A tryptophan, set in a loop just beyond a β-strand, is the most distinctive residue of this site on the target, an L,D-TPase catalytic domain-containing protein from Bacillaceae. Facing it is a 93-residue minibinder. All structures and binding effects described here are computed predictions, and none has been measured.

Target sequence: MKAGMVLKIPELSILEAQSSKGYEVKVDKSKNILTVYYNSKVVRKFSVGTGKDQSLTPEGSFKIVNKVEKPWYNPENIRGGAPENPLGSHWLGLNVPGTNGFIYGIHGTNNPSSIGNYVSLGCIRMHNADVKWLYDTLPLQTPVHIFSS

Starting binder: SSSEELEKIVEELVEEFRKKLEELGVKFKIKLKPLREGEFRVTVVVEPESDELERKVNQLLFEFIQKLDGHGMVVFLEQKSEGHTIRFTLDIQ

Computed backbone of the complex, before any changes:
């Protein structure tokens, strides 16, 4: 059992997302496509970059637990908003087990040519305009399902 | 723990974070608001005047979140930036 606060009615959360918030995200690693659903209907599809190896991007059902505009890239101390920042314009962190939402996420890029390719160390990369749409649209706790078809 | 104990822990950690921001010398405001039993919202607005101060603020925020997690609390964070003003909204459960 996960910590009780993260699992606030988890089975009912699927139903509550369909009835109260309505958003759901699915990431298909085999197609490098992120699909946004609202009330079970597709409203957007985006090209993404994923891990260099299929095992690097975790599969499973997660939730967005943080949203950061102009994220710092801490491993190299690169400030948020800098042109060389590999996280690009926005970060949406996922609650992958064994992490606290700051290890795996959906983020922008400083290298748009990497989108649609298997190039990352595990995070899901998007064009900056696309991740901004997610940031502006998806509430915290939006479900994100990552799989290979 | 009880709702009163949880609130006391959150208040103590917020006060520790506040003191660290004071020691850092940045302009800031912190509000702590109980939402419902066992749930809180912390809003932090900071105005770091340099990249180095912003880096240190981010480190302090991360440490604050880690301490909340260490007490079994779940933190949901939204961070917005408007010029050199940064707003952190933390929903703690």
């Amino acid at each position: 059992m996960k910590a009780g606060m993260v699992l606030k009615i988890p089975e009912l959360s699927i139903l509550e997302a369909q009835s109260s918030k309505g958003y759901e995200v699915k990431v298909d690693k085999s197609k490098n496509i992120l699909t946004v659903y609202y009330n079970s209907k597709v409203v957007r599809k985006f090209s993404v970059g994923t891990g260099k190896d299929q095992s690097l991007t975790p599969e499973g059902s997660f939730k967005i637990v943080n949203k950061v505009e102009k994220p710092w890239y801490n491993p190299e101390n690169i400030r948020g908003g800098a042109p060389e920042n590999p996280l690009g314009s926005h970060w949406l962190g996922l609650n992958v087990p064994g992490t606290n939402g700051f290890i795996y996420g959906i983020h922008g890029t400083n290298n748009p040519s990497s989108i649609g390719n298997y190039v990352s160390l595990g995070c899901i990369r998007m064009h900056n305009a696309d991740v901004k749409w997610l940031y502006d649209t998806l509430p915290l706790q939006t479900p994100v399902h990552i799989f290979s078809s | 723990s009880s709702s009163e104990e949880l609130e006391k822990i959150v208040e103590e950690l917020v006060e520790e974070f506040r003191k660290k921001l004071e020691e850092l010398g940045v302009k800031f405001k912190i509000k702590l608001k109980p939402l419902r039993e066992g749930e809180f919202r912390v809003t932090v607005v900071v105005e770091p005047e340099s990249d180095e101060l912003e880096r240190k603020v981010n480190q302090l925020l991360f440490e604050f979140i880690q301490k909340l997690d260490g007490h079994g609390m779940v933190v949901f964070l939204e961070q917005k930036s408007e010029g050199h003003t940064i707003r952190f909204t933390l929903d703690i459960q």

The tryptophan is target W72. From the binder's second helix, E54 and R55 lie against it, and E54 also hydrogen-bonds to it. On the same helix, D51 forms a salt bridge with target R79, while F62 and I65 meet target F102. The binder's third strand pairs with the target strand, the backbones of L77 and Q79 bonding to those of target V65, K67 and E69. Along it, binder F76 rests on target V65 and Q141, binder E78 lies beside target K67, and binder S81 makes a backbone hydrogen bond to target E69.

Each variant carries substitutions in the binder and is compared with the parent, the best design so far.

The predicted effect on affinity of E54R with F76Y is strongly detrimental. R54 still lies against target W72 but loses the hydrogen bond, as expected when a group that can accept a bond from the indole NH gives way to a donor. Y76 keeps the phenylalanine's contacts with target V65 and Q141. Position 54 is therefore the likelier cause, and the starting design remains the parent.

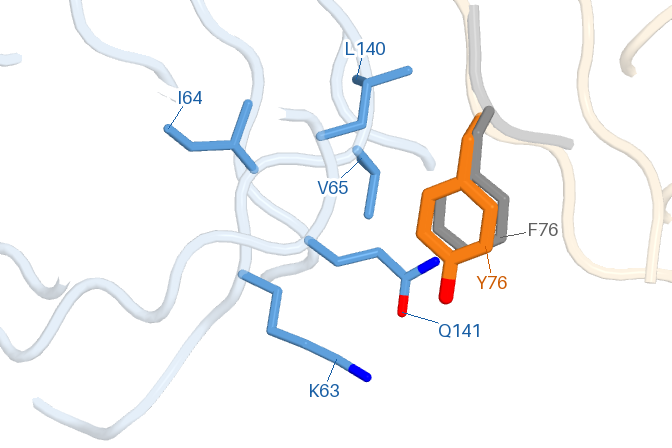
F76Y near target V65, L140 and Q141, with the old side chain in gray, the new one in orange and target residues in blue. Here and below, any dashes link polar atoms that lie close in one sampled model; some don't hold up in repeat predictions, and the text doesn't count them.

Once I65A and F76Q are introduced, the binder is predicted to hold the target far more loosely. A65 still reaches target F102, though with less hydrocarbon to offer. Q76 hydrogen-bonds to target Q141 but leaves V65, and the binder shifts on the target. A new polar bond may be poor payment for lost nonpolar contact, and neither substitution is kept.

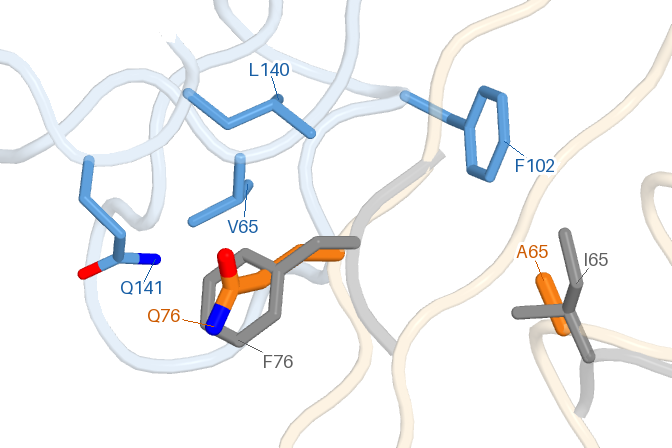
F76Q and I65A with target V65, F102, L140 and Q141.

E54K with S81E is annotated as sharply affinity-reducing in the prediction. K54 loses the hydrogen bond to target W72 and only grazes the ring. E81 keeps the backbone bond to target E69 and adds contact with target K70. The visible loss again comes with a positive residue at 54, although E81 may contribute. The parent stands.

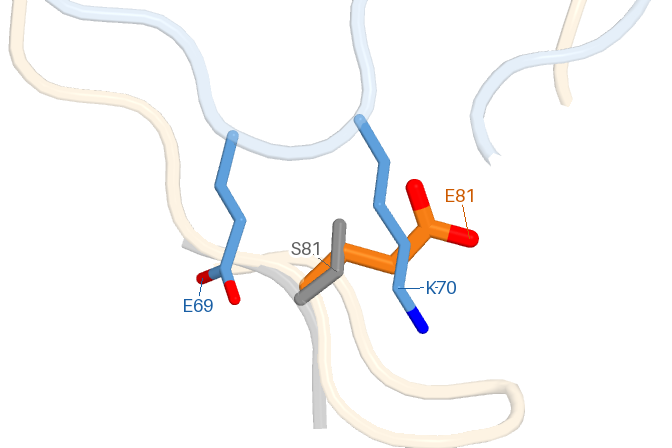
S81E beside target E69 and K70.

The computed outcome of R55E with L77W is a large loss of binding. E55 stays against target W72 and gains a hydrogen bond to target N77, while W77 preserves the strand pairing and the leucine's contacts with target N66 and F102. These contacts do not explain the loss. The bulk of tryptophan or the charge reversal beside binder E54 could be responsible, and both substitutions are dropped.

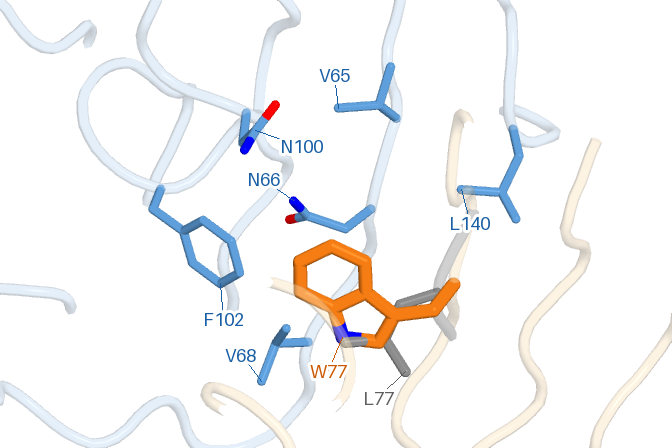
L77W among target V65, N66, V68 and F102.

For E78Y with S81N, the expected effect on affinity is severely detrimental. Y78 keeps contact with target K67 and extends to Y135, N81 retains the backbone bond to target E69, and binder Q79 gains a hydrogen bond to that residue's backbone. Removing a negative charge beside the target lysine may cost more than these additions return. The parent is unchanged.

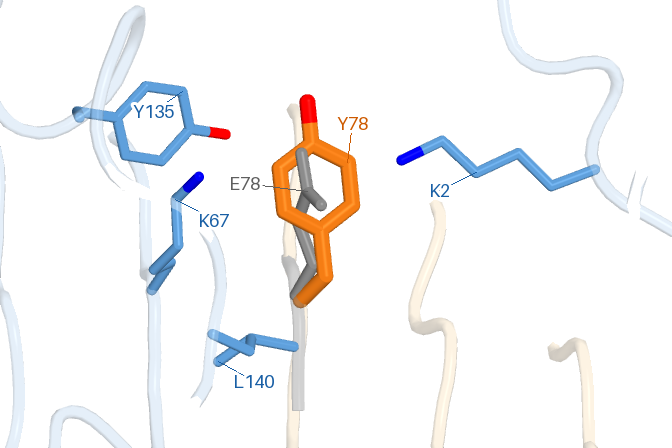
E78Y near target K67, Y135 and L140, with the old binder superimposed on the new pose.

With L77F and Q79M in place, the modelled binder binds more loosely. The strand pairing survives, F77 adds contact with target V68, and M79 does what the glutamine did. Binder E78 even gains a salt bridge with target K67 and a hydrogen bond to target Y135. Nothing in these contacts accounts for the decline, and the variant is set aside.

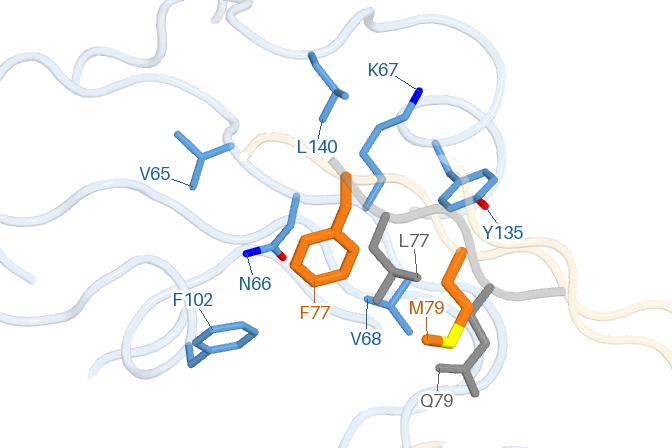
L77F and Q79M with target N66, K67, V68, F102 and Y135.

The prediction marks F76N with Q93H as strongly affinity-reducing. N76 hydrogen-bonds to target Q141 but gives up the ring's snug fit against it and V65, and H93, on the fourth strand, loses a faint contact with Q141. The binder moves, separating its I65 from target F102 and undoing the packing of its L77 and E78 against target N66 and K67. Together with F76Q, this suggests that a nonpolar side chain at 76 helps seat the interface. Neither change is carried forward.

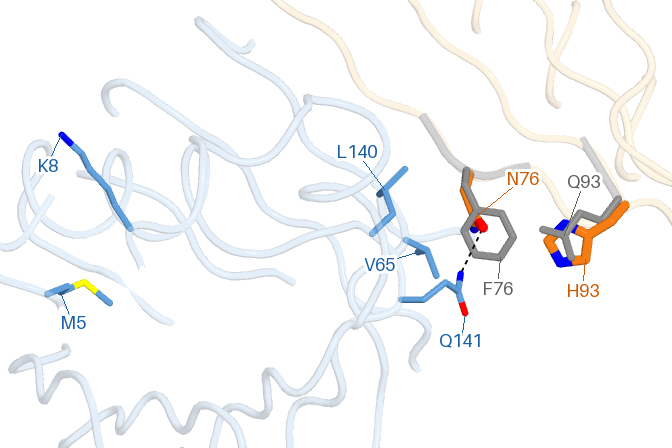
F76N and Q93H with target V65, L140 and Q141.

The outcome of E78K with S81N is a steep loss of predicted binding. K78 touches target Y135 but brings a positive charge close to target K67, where repulsion is likely. N81 now meets target K70 and lacks the backbone bond to E69. A new contact between binder F76 and target L140 apparently does not compensate, so the parent stays.

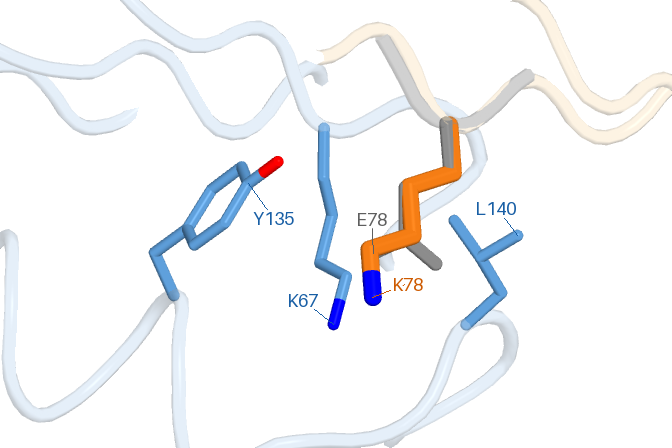
E78K beside target K67, Y135 and L140.

The modelled effect of V74W with L77F on affinity is detrimental. Position 74, on the third strand, makes no lasting target contact as either residue. F77 again adds target V68, and binder E78 again gains a hydrogen bond to target Y135. The contacts show no loss, but the recurrence of L77F hints that a ring suits this position less well than leucine. The variant is discarded.

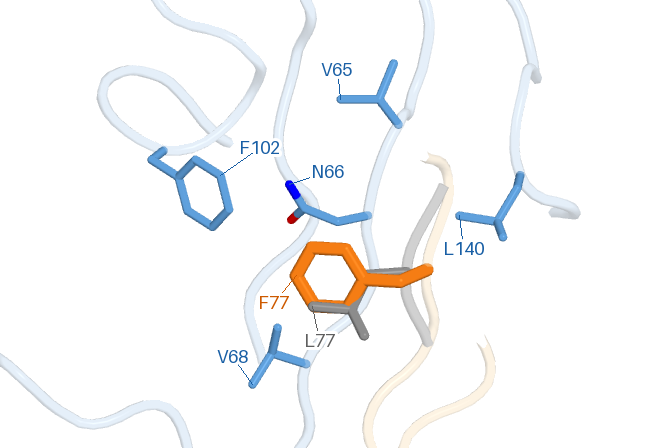
L77F among target V65, N66, V68 and F102.

Once D69Q and H84R are introduced, the binder is predicted to bind more tightly. On the second helix, D69 has no stable target partner, whereas Q69 hydrogen-bonds to the backbone of target N100, and the binder settles differently. Glutamine is longer than aspartate, uncharged and able to donate a hydrogen bond, which plausibly suits this loop. Binder loop position 84 has no persistent target contact before or after, but its contribution cannot be separated. This variant becomes the parent.

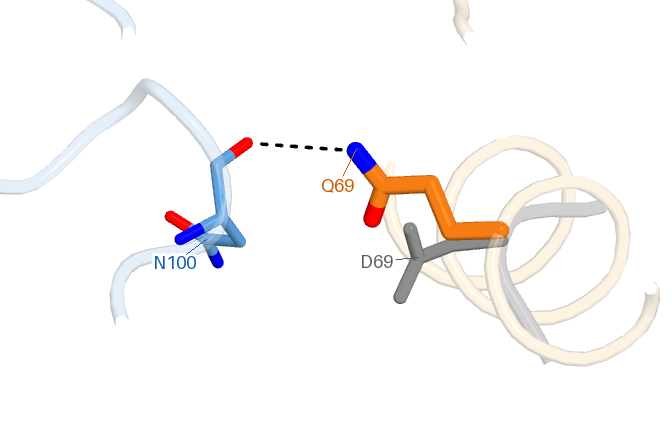
D69Q and target N100.

R55H with F62L is annotated as roughly affinity-neutral in the model. Although the binder shifts, H55 lies against target W72 as the arginine did, and L62 takes over the contact with target F102. Both positions seem to tolerate another side chain that covers the same ring. With no clear gain, the parent keeps R55 and F62.

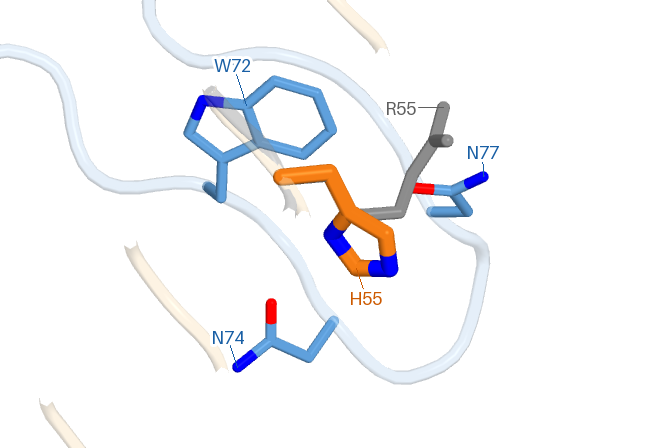
R55H near target W72, N74 and N77, with the old binder superimposed on the new pose.

The expected outcome of D51N with L77Y is a large loss of binding. In this parent D51 only brushes target W72 and R79, and N51 does the same. Y77 keeps the strand pairing and adds target V68, so the contacts give no clear cause. Another ring at 77 fits the earlier pattern, though losing the negative charge near R79 could also matter. Neither is retained.

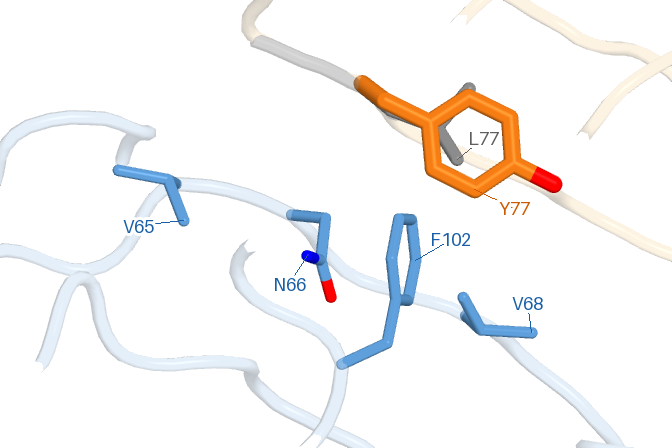
L77Y among target V65, N66, V68 and F102.

The computed effect on affinity of E54R with E78L is heavily detrimental. R54 once more touches target W72 without the hydrogen bond. L78 lies against target K67 and now Y135, but has no charge to complement the lysine. Either missing carboxylate could explain the result, and the parent keeps both glutamates.

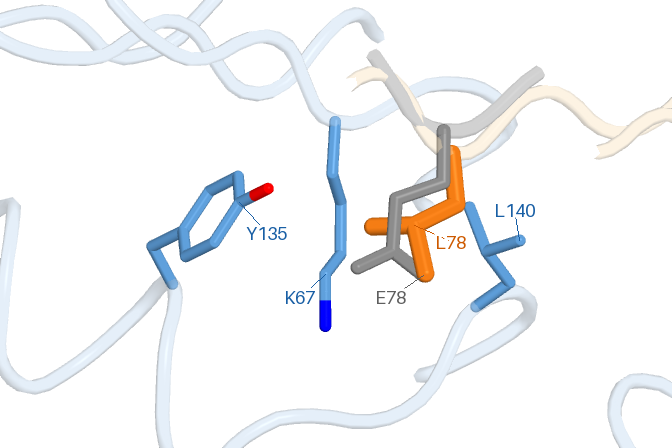
E78L beside target K67, Y135 and L140.

With N58T and F76Y in place, the binder is expected to bind about as before. Helix position 58 only skims target W72 as either residue, and Y76 preserves the contacts with target V65 and Q141. Tyrosine thus appears tolerable at 76, which strengthens the case against E54R in the first variant. The parent does not change.

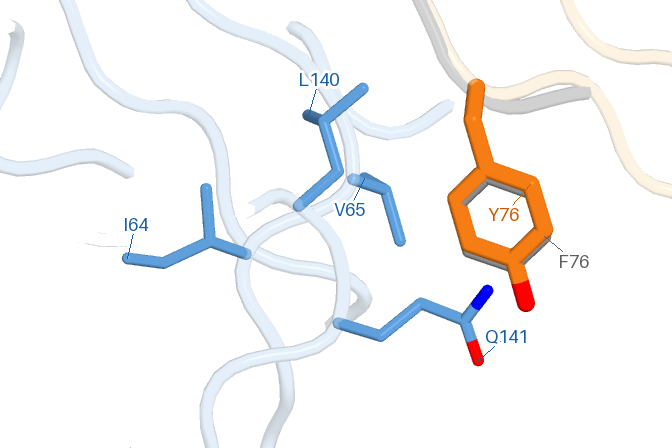
F76Y with target I64, V65, L140 and Q141.

The prediction marks D51L with E54R as greatly affinity-reducing. L51 makes fuller contact with target R79 than the parent's aspartate, but cannot form a salt bridge. R54 again lacks the hydrogen bond to target W72, and the binder changes position. That missing bond is the recurring suspect, and the variant is dropped.

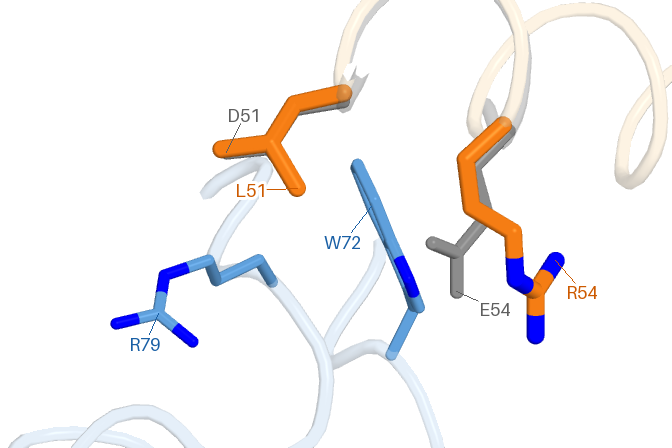
D51L and E54R with target W72 and R79.

The outcome of F62M with F76L is a predicted gain in binding. M62 maintains the contact with target F102, while L76 keeps target V65 and Q141 and also reaches L140. Elsewhere, binder D51 closes on target R79 and binder S81 meets target K70. These flexible nonpolar side chains may fit the surface better than rigid rings, though neither can take the credit alone. Both are kept.

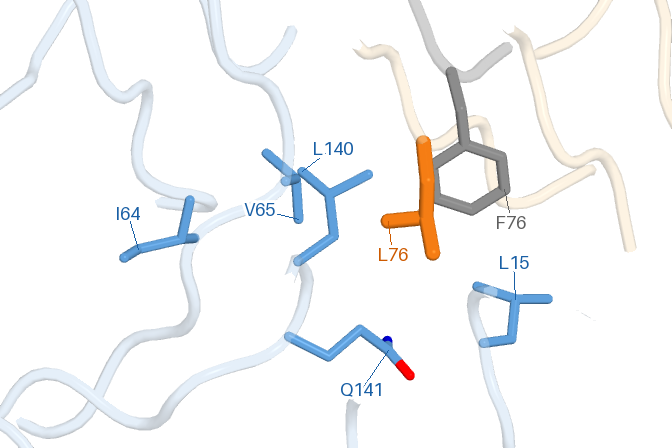
F76L with target I64, V65, L140 and Q141.

The best design overall carries F62M, D69Q, F76L and H84R. It is predicted to bind better than the starting design, and its interface is modelled with confidence.

Final binder: SSSEELEKIVEELVEEFRKKLEELGVKFKIKLKPLREGEFRVTVVVEPESDELERKVNQLLMEFIQKLQGHGMVVLLEQKSEGRTIRFTLDIQ

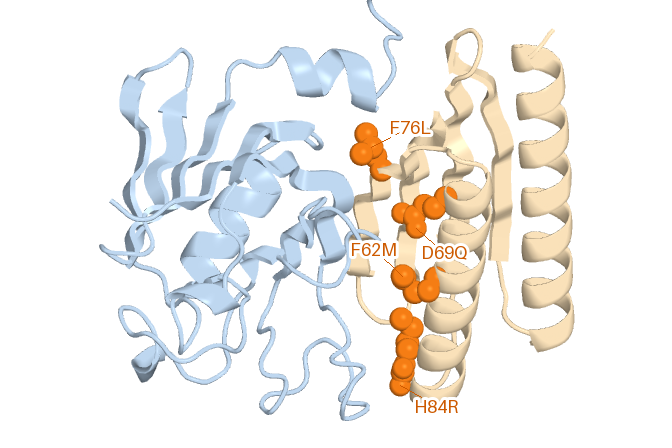
The whole final complex, with the target in pale blue, the binder in pale orange and side chains that differ from the start as orange spheres.

The predictions favor a binder that pairs a strand with target V65 through E69, using the backbone at positions 77 and 79, and lays a helix across target W72 and F102. On the helix, they favor glutamate at 54 to hydrogen-bond with W72, aspartate at 51 near target R79, nonpolar side chains at 62 and 65 against F102, and glutamine at 69 to reach the backbone of target N100. Position 55 appears to accept arginine or histidine. On the strand, they favor leucine at 76 against target V65 and L140, leucine at 77, glutamate at 78 beside target K67, and the small serine at 81.

Because the substitutions come in pairs, each preference is an inference, firmest where it recurs. On that basis, the predictions argue against a positive charge at 54, a polar amide at 76, an aromatic ring at 77 and removal of the acid at 78, even when the replacement touches more of the target.